# Side-chain swaps in an antibody Fv directed at a DUF2442 protein

The starting design was an antibody Fv modelled against a DUF2442 domain-containing protein from Hyphomicrobiales, with its heavy-chain CDR3 lying along a target strand. All structures and binding outcomes described here were predicted by computation, and none came from an assay.

Target sequence: MTEGLRIASADVVRHGVLQVRWADGTSGLVDLKGIIARGGVFAFLSRETAFAKVSVSADGRGVQWTDPDGDIISIASDALAARLNVVTDLAA

Starting design: VH: EVQLVQSGAEVKKPGDSLKISCKGSGYTFTDYKIGWVRQKPGKGLEWMGIISPKTSTPRYSPSSLGQVSISVDKSISTAYLQWSSLKASDTAMYYCARLPIGSFGGISYYYFDYWGQGTLVTVSS VL: QSVLTQPPSVSAAPGQKVTISCSGSNSNFGDAVVSWYQQLPETAPKLLIYENNKRPSGIPDRFSGSKSGTSATLGITGLQTGDEADYYCGTENNSDVGYVFGTGTKVTVL

Here is the predicted structure of the unmutated complex.
Amino acid sequence: MTEGLRIASADVVRHGVLQVRWADGTSGLVDLKGIIARGGVFAFLSRETAFAKVSVSADGRGVQWTDPDGDIISIASDALAARLNVVTDLAA
Amino acid sequence: EVQLVQSGAEVKKPGDSLKISCKGSGYTFTDYKIGWVRQKPGKGLEWMGIISPKTSTPRYSPSSLGQVSISVDKSISTAYLQWSSLKASDTAMYYCARLPIGSFGGISYYYFDYWGQGTLVTVSS
Amino acid sequence: QSVLTQPPSVSAAPGQKVTISCSGSNSNFGDAVVSWYQQLPETAPKLLIYENNKRPSGIPDRFSGSKSGTSATLGITGLQTGDEADYYCGTENNSDVGYVFGTGTKVTVL
Repeated sequence: MTEGLRIASADVVRHGVLQVRWADGTSGLVDLKGIIARGGVFAFLSRETAFAKVSVSADGRGVQWTDPDGDIISIASDALAARLNVVTDLAA
Repeated sequence: EVQLVQSGAEVKKPGDSLKISCKGSGYTFTDYKIGWVRQKPGKGLEWMGIISPKTSTPRYSPSSLGQVSISVDKSISTAYLQWSSLKASDTAMYYCARLPIGSFGGISYYYFDYWGQGTLVTVSS
Repeated sequence: QSVLTQPPSVSAAPGQKVTISCSGSNSNFGDAVVSWYQQLPETAPKLLIYENNKRPSGIPDRFSGSKSGTSATLGITGLQTGDEADYYCGTENNSDVGYVFGTGTKVTVL
């Protein structure tokens, strides 16, 4: 895989769902509820207040959270892009 | 080289207390969580819990919660597994293992990369 | 998710290939990231495969991993007597904070 496109912003729409905007102008909703339900490193995001603390990494290559133990837990830009909601294309 | 060295085998009676240890070397101890895994005689591997040396905060499997205590002393790079009152069903091999956070397809996940040699705990009357 | 099922045993002659399956009961197993652990007789487990199909340094390429929607597979080619061991798959537990190991497979070299 080539390096993912840089993320310009990521905003919480609701628990488990981000509005992600990339530097090239691409944007959409990314549903992360399945990843949260997978558990493991992401189990702490079942708490809405923890999910709300998402940030874009300094290099824009992903979104990240700090877990209760101080570790960085992340999802890369191309993994987010692969999970974009494509339903809006049908409406056009 | 990364090593996890565990304390020696233990022979105990029901009701005894016990604290076993796992000393890490060859890496920055506080950079990695430590997990405990048990293996009852003739059985498979069972995850018991993890602890972060950064925060000294343990988390437990449902079967281990309230049954054991997991702790660390980061000044000597050592994790512990402790029982206040052993049962015969606690007879098992106990492993510590280092638990890095990896990335697959750009998504974080846990796995165990280095394991201690094991501590056999035998609890019999 | 809470159980990863493996065959109890597999066997083959030296030089042959064996495969070991690891099946999750959860429909979301397709998103799982699977590692494999080798436990030689009377020794601790060691990491054999991570990221579904990657080998740590020192693991020969006759060990391979793959993953599809409902199962993961460990392959061992060129089977040697030193490969006699128990093999466990493992993944993050998708119902709580933690980890789950497969039921284990004993490999016997005939």

Residues were numbered sequentially along each chain. Heavy-chain Lys33, Ser52, Lys54 and Thr55 met an acidic patch formed by target Asp67, Asp69 and Asp71. Heavy-chain Gly106 and Ser108 made backbone hydrogen bonds with target Ala76 and Ser74, while heavy-chain Ile101, Ile107 and Tyr110 covered a largely hydrophobic surface around target Val41 and Phe42. Light-chain Glu92 and Asn94 engaged target Arg38.

## Heavy-chain K54R with light-chain S95I and G98M

With these three swaps made, binding was predicted to be better than at the start. Heavy-chain Arg54 kept the lysine's salt bridge to target Asp71 and added hydrogen bonds to the backbone of Asp69 and Gly70, as the multiple donors of a guanidinium group allow. Light-chain Met98 rested against target Gly40, which the glycine had only grazed, while position 95 made no steady contact before or after. No swap could be credited alone, and all three were carried forward.

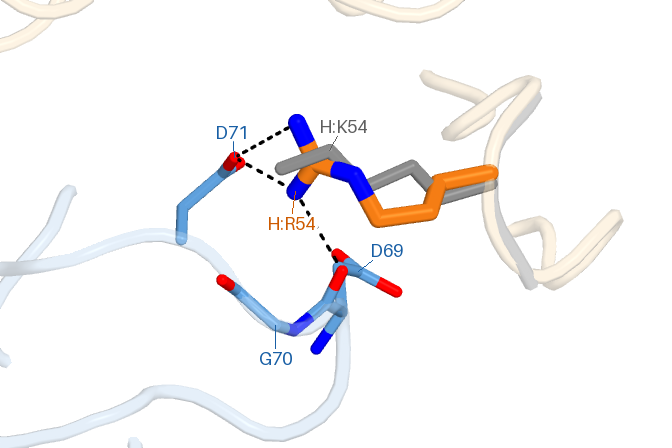
Heavy-chain K54R beside target Asp69, Gly70 and Asp71, with the old side chain gray, the new one orange and target residues blue. In every panel, a dashed line is a polar contact in that particular model; the text goes by what most predictions agree on, which may be fewer bonds.

## Heavy-chain K33R, I107V and Y109S

The binder with these swaps was predicted to underperform the best design so far by a wide margin. Heavy-chain Arg33 retained the salt bridges to the acidic patch, and Ser109 remained as peripheral as the tyrosine. The shorter heavy-chain Val107 still touched target Ile35 and Phe42 but no longer reached Ala79. Looser packing may have contributed, although the effects could not be separated.

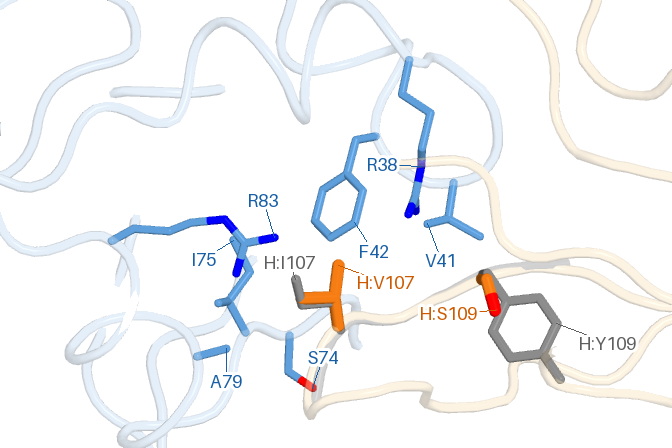
Heavy-chain I107V and Y109S with target Arg38, Val41, Phe42, Ala79 and nearby residues.

## Light-chain N93Y and N94T

Modelling placed this pair above the best design so far, in which both asparagines only brushed the target around Arg38. Light-chain Tyr93 and Thr94 each formed a backbone-to-backbone hydrogen bond with that residue. Since these bonds use no side-chain atoms, the swaps may have acted by settling the loop into a suitable shape. Both were kept.

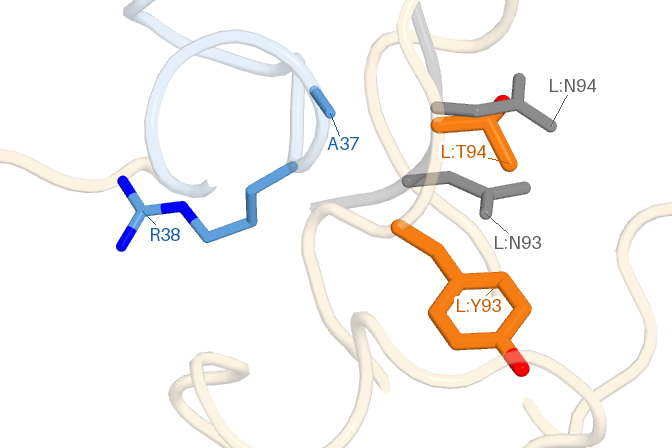
Light-chain N93Y and N94T beside target Ala37 and Arg38.

## Heavy-chain R54Q

When introduced into the best design so far, R54Q impaired predicted binding. Glutamine lost the salt bridge to target Asp71 and the hydrogen bonds to the backbone of Asp69 and Gly70, leaving a glancing contact with Asp69. A shorter, neutral amide appeared to be a poor substitute for arginine at this acidic site.

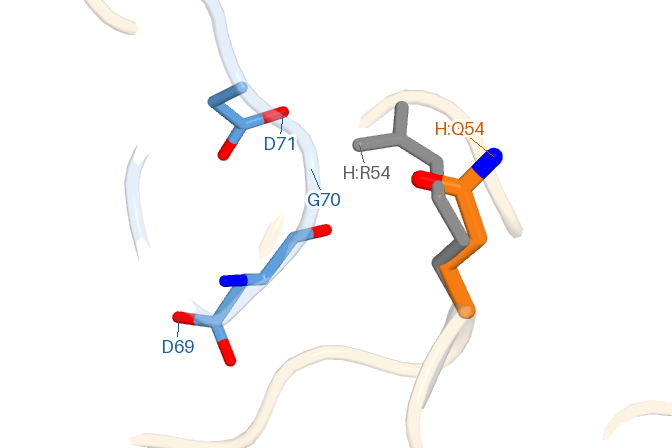
Heavy-chain R54Q with target Asp69, Gly70 and Asp71.

## Heavy-chain R59F

For R59F, computed binding deteriorated relative to the best design so far. In that design heavy-chain Arg59 formed a salt bridge with target Asp69, whereas phenylalanine found no steady partner. The loss of the charge pair was the likely cost.

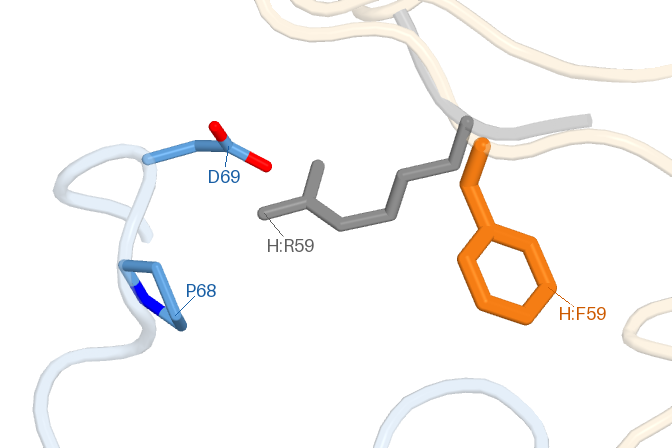
Heavy-chain R59F near target Pro68 and Asp69.

## Heavy-chain K33I, T55L and Y110F

Once these swaps were included, binding was expected to fall far below that of the best design so far. The complex could not be modelled reliably, so the new contacts were unknown. Heavy-chain Lys33 had paired with the patch's aspartates, Thr55 had hydrogen-bonded to target Asp69, and Tyr110 had covered target Gly40 and Val41. Presenting hydrocarbon to carboxylates was plausibly harmful, but no single swap could be blamed.

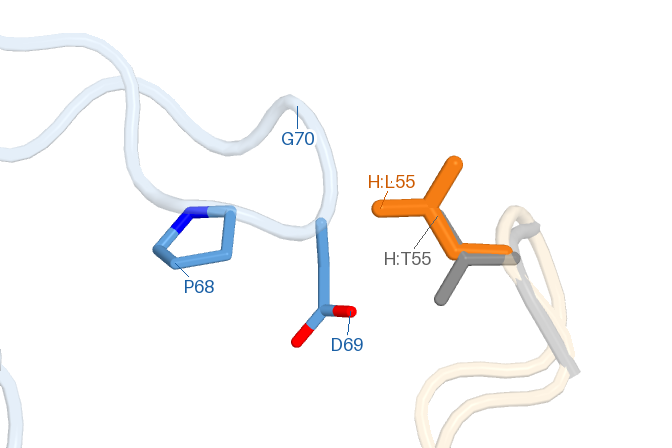
Heavy-chain T55L, laid onto the earlier design's pose, with target Pro68, Asp69 and Gly70.

## Heavy-chain P100A

With P100A made, binding was likely to be better than in the best design so far. Neither proline nor alanine touched the target steadily. Elsewhere, heavy-chain Ile101 lost its packing against target Ile73, and light-chain Tyr93 lost its backbone bond to target Arg38. The contacts therefore did not explain the gain, although removing the proline ring may have relaxed the loop. The swap was carried forward.

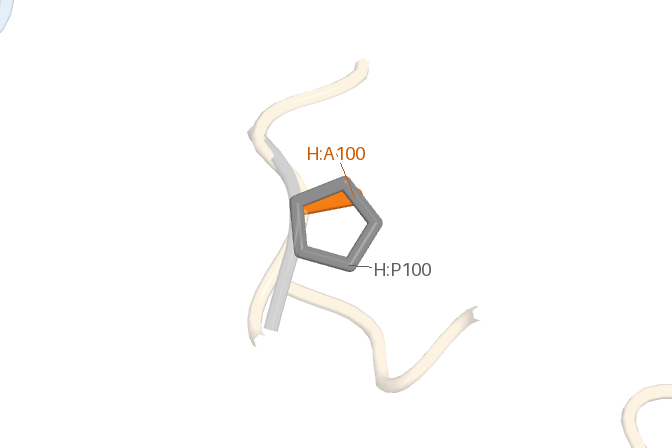
Heavy-chain P100A, with no target residue close enough to be drawn.

## Heavy-chain T55N and R59Y with light-chain N28Q

The binder with these swaps underperformed the best design so far in the predictions. Heavy-chain Asn55 exchanged the threonine's contacts with target Asp69 for a hydrogen bond to the Pro68 backbone. Heavy-chain Tyr59 gave up the salt bridge to target Asp69, and heavy-chain Arg54 lost its bond to target Gly70. Light-chain position 28 stayed marginal, while Met98 regained contact with target Gly40. As with R59F, reduced engagement of Asp69 was a plausible cause.

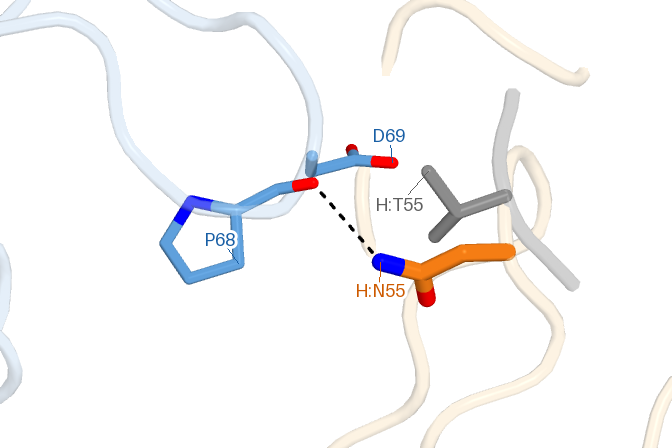
Heavy-chain T55N beside target Pro68 and Asp69.

## Heavy-chain G106A, S108L and Y109H

The calculations placed this combination far below the best design so far and yielded no dependable binding geometry. Previously, heavy-chain Gly106 and Ser108 had paired with the target strand, the serine also fitting against target Phe42 and Ile73, while heavy-chain Tyr109 skimmed target Val41. Leucine lacks a hydroxyl and may have crowded the strand, but its effect was not isolated.

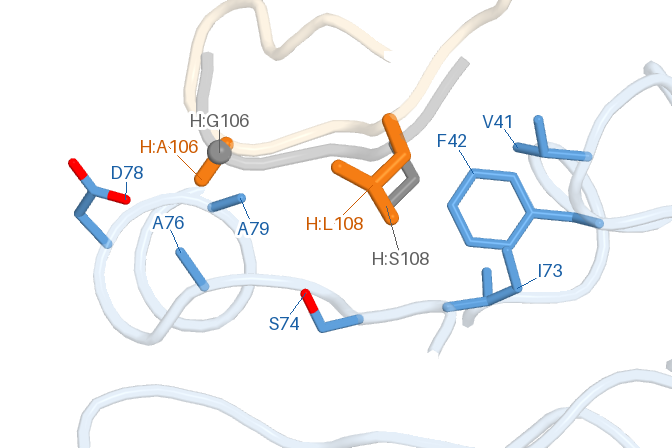
Heavy-chain S108L and G106A with target Phe42, Ile73, Ser74, Ala76 and nearby residues.

## Heavy-chain K33R

When introduced alone into the best design so far, K33R severely impaired predicted binding. Like lysine, arginine formed salt bridges with target Asp67, Asp69 and Asp71 and lay against Asp69, so the contacts offered no explanation. The compact ammonium group may fit among these carboxylates better than a broad guanidinium. This swap could also have accounted for much of the earlier loss with heavy-chain I107V and Y109S.

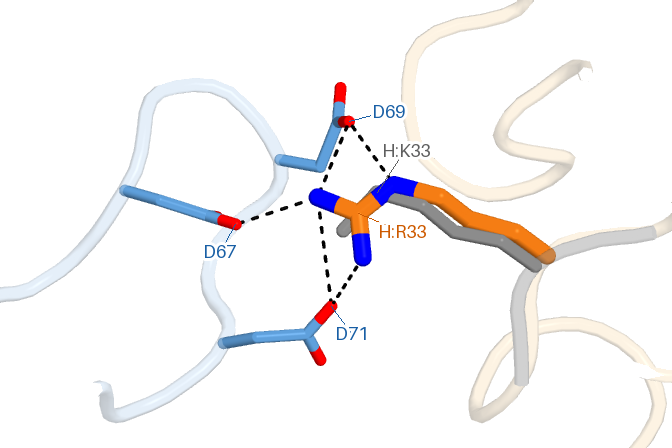
Heavy-chain K33R with target Asp67, Asp69 and Asp71.

## Heavy-chain R54K and I107V with light-chain E92K

For this design, computed binding deteriorated sharply relative to the best design so far, and the Fv could not be placed with confidence. The swaps shortened heavy-chain Arg54 at the acidic patch and Ile107 on the hydrophobic surface. They also reversed the charge of light-chain Glu92, which had touched target Gly40 and hydrogen-bonded to the Val41 backbone. A lysine side chain cannot accept such a bond, though any of the changes might have contributed.

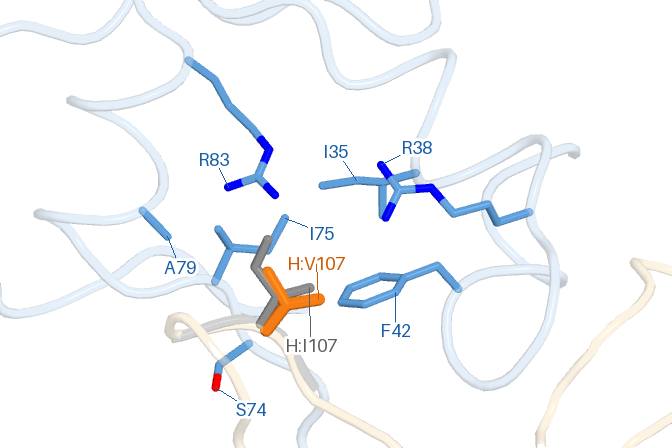
Heavy-chain I107V with target Ile35, Phe42, Ala79 and nearby residues.

## Heavy-chain Y110R

Once Y110R was made, binding was expected to decrease greatly from the best design so far. Arginine kept contact with target Val41 and gained a salt bridge to Asp67, but left Gly40. Packing was also lost between heavy-chain Ile101 and target Val41, heavy-chain Ser108 and target Phe42, and light-chain Ile95 and target Ala37. The new charge pair apparently could not repay this wider loosening.

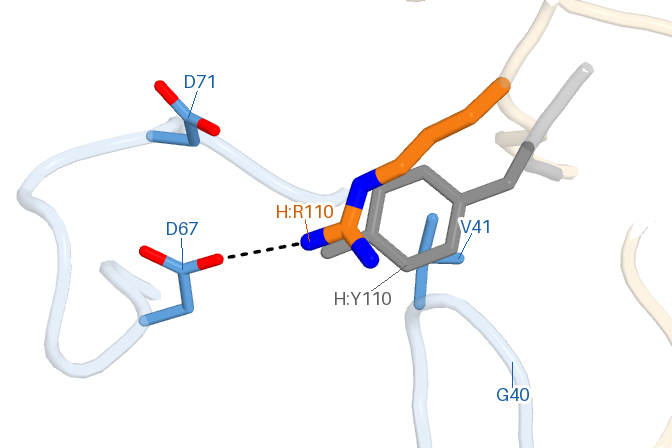
Heavy-chain Y110R with target Gly40, Val41, Asp67 and Asp71.

## Heavy-chain Y109D

With Y109D, binding was predicted to be far poorer than in the best design so far. Both residues only grazed target Val41, but heavy-chain Ile101 lost its packing there. The tyrosine may have supported the loop's shape, and an added negative charge may also have been unwelcome near the acidic patch.

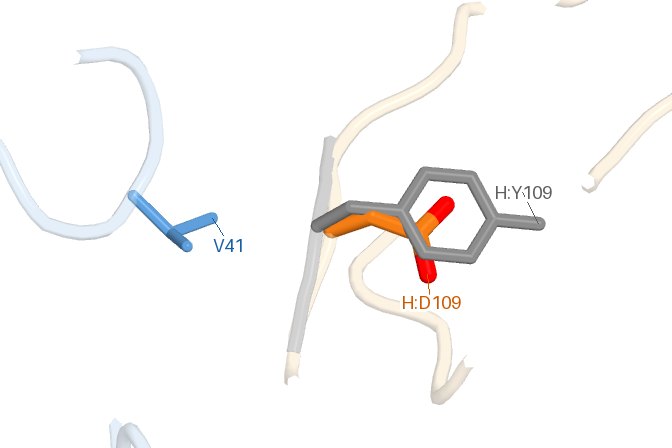
Heavy-chain Y109D near target Val41.

## Heavy-chain I101P with light-chain N28G

The binder with this pair was predicted to fall far short of the best design so far. Heavy-chain Pro101 lost the isoleucine's contacts with target Val41 and Asp71, and heavy-chain Tyr110 came away from target Gly40. Light-chain Gly28 lost only faint contacts with target Ala37 and Arg38. The proline seemed the likelier cause, but was not tested alone.

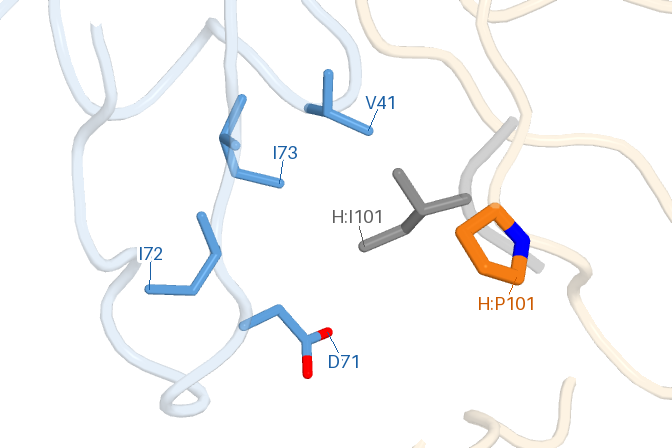
Heavy-chain I101P with target Val41, Asp71, Ile72 and Ile73.

## Heavy-chain G106Y

Modelling placed G106Y far below the best design so far. Tyrosine kept the backbone bond to target Ala76 and added packing against it, yet heavy-chain Ile101 again lost contact with target Val41. Glycine may have permitted a loop conformation that the bulky residue disturbed.

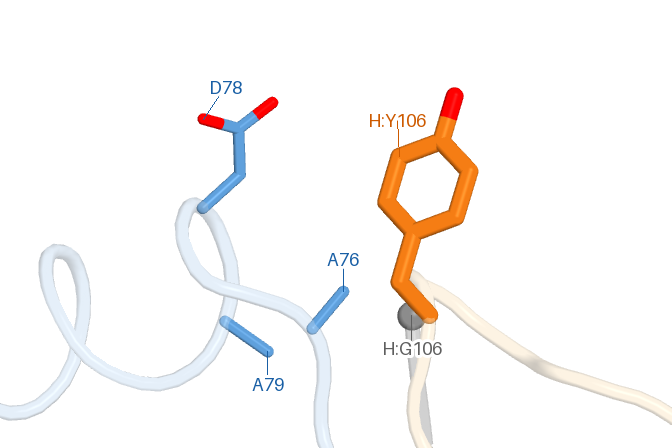
Heavy-chain G106Y beside target Ala76, Asp78 and Ala79.

## The final design and the target's preferences

The best design overall carried heavy-chain K54R and P100A with light-chain N93Y, N94T, S95I and G98M. It was predicted to bind far better than the start, with a confidently modelled interface.

Final design: VH: EVQLVQSGAEVKKPGDSLKISCKGSGYTFTDYKIGWVRQKPGKGLEWMGIISPRTSTPRYSPSSLGQVSISVDKSISTAYLQWSSLKASDTAMYYCARLAIGSFGGISYYYFDYWGQGTLVTVSS VL: QSVLTQPPSVSAAPGQKVTISCSGSNSNFGDAVVSWYQQLPETAPKLLIYENNKRPSGIPDRFSGSKSGTSATLGITGLQTGDEADYYCGTEYTIDVMYVFGTGTKVTVL

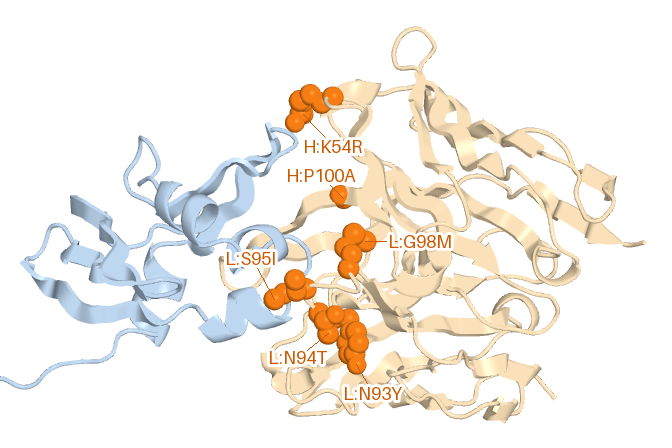
The final complex, with the target pale blue, the binder pale orange and side chains that differ from the start as orange spheres.

At the target's acidic patch, the predictions favored particular cations on the heavy chain: lysine at 33 and arginine at 54 and 59, accompanied by the hydroxyl of Thr55. Along the target strand they favored retaining small heavy-chain Gly106 and Ser108, and around target Val41 and Phe42, the hydrophobic bulk of heavy-chain Ile101, Ile107 and Tyr110. Light-chain Glu92 bonded to the backbone of target Val41, and light-chain Ile95 rested on target Ala37 and Ser46. Evidence for heavy-chain positions 55, 101, 107 and 108, and for the whole light chain, came only from combined swaps.

The predictions also favored heavy-chain Ala100 and Tyr109, despite their scant contact with the target. They disfavored removing positive charge opposite the aspartates, substituting arginine for heavy-chain Lys33, enlarging heavy-chain Gly106, and replacing heavy-chain Tyr109 or Tyr110 with the charged residues tried.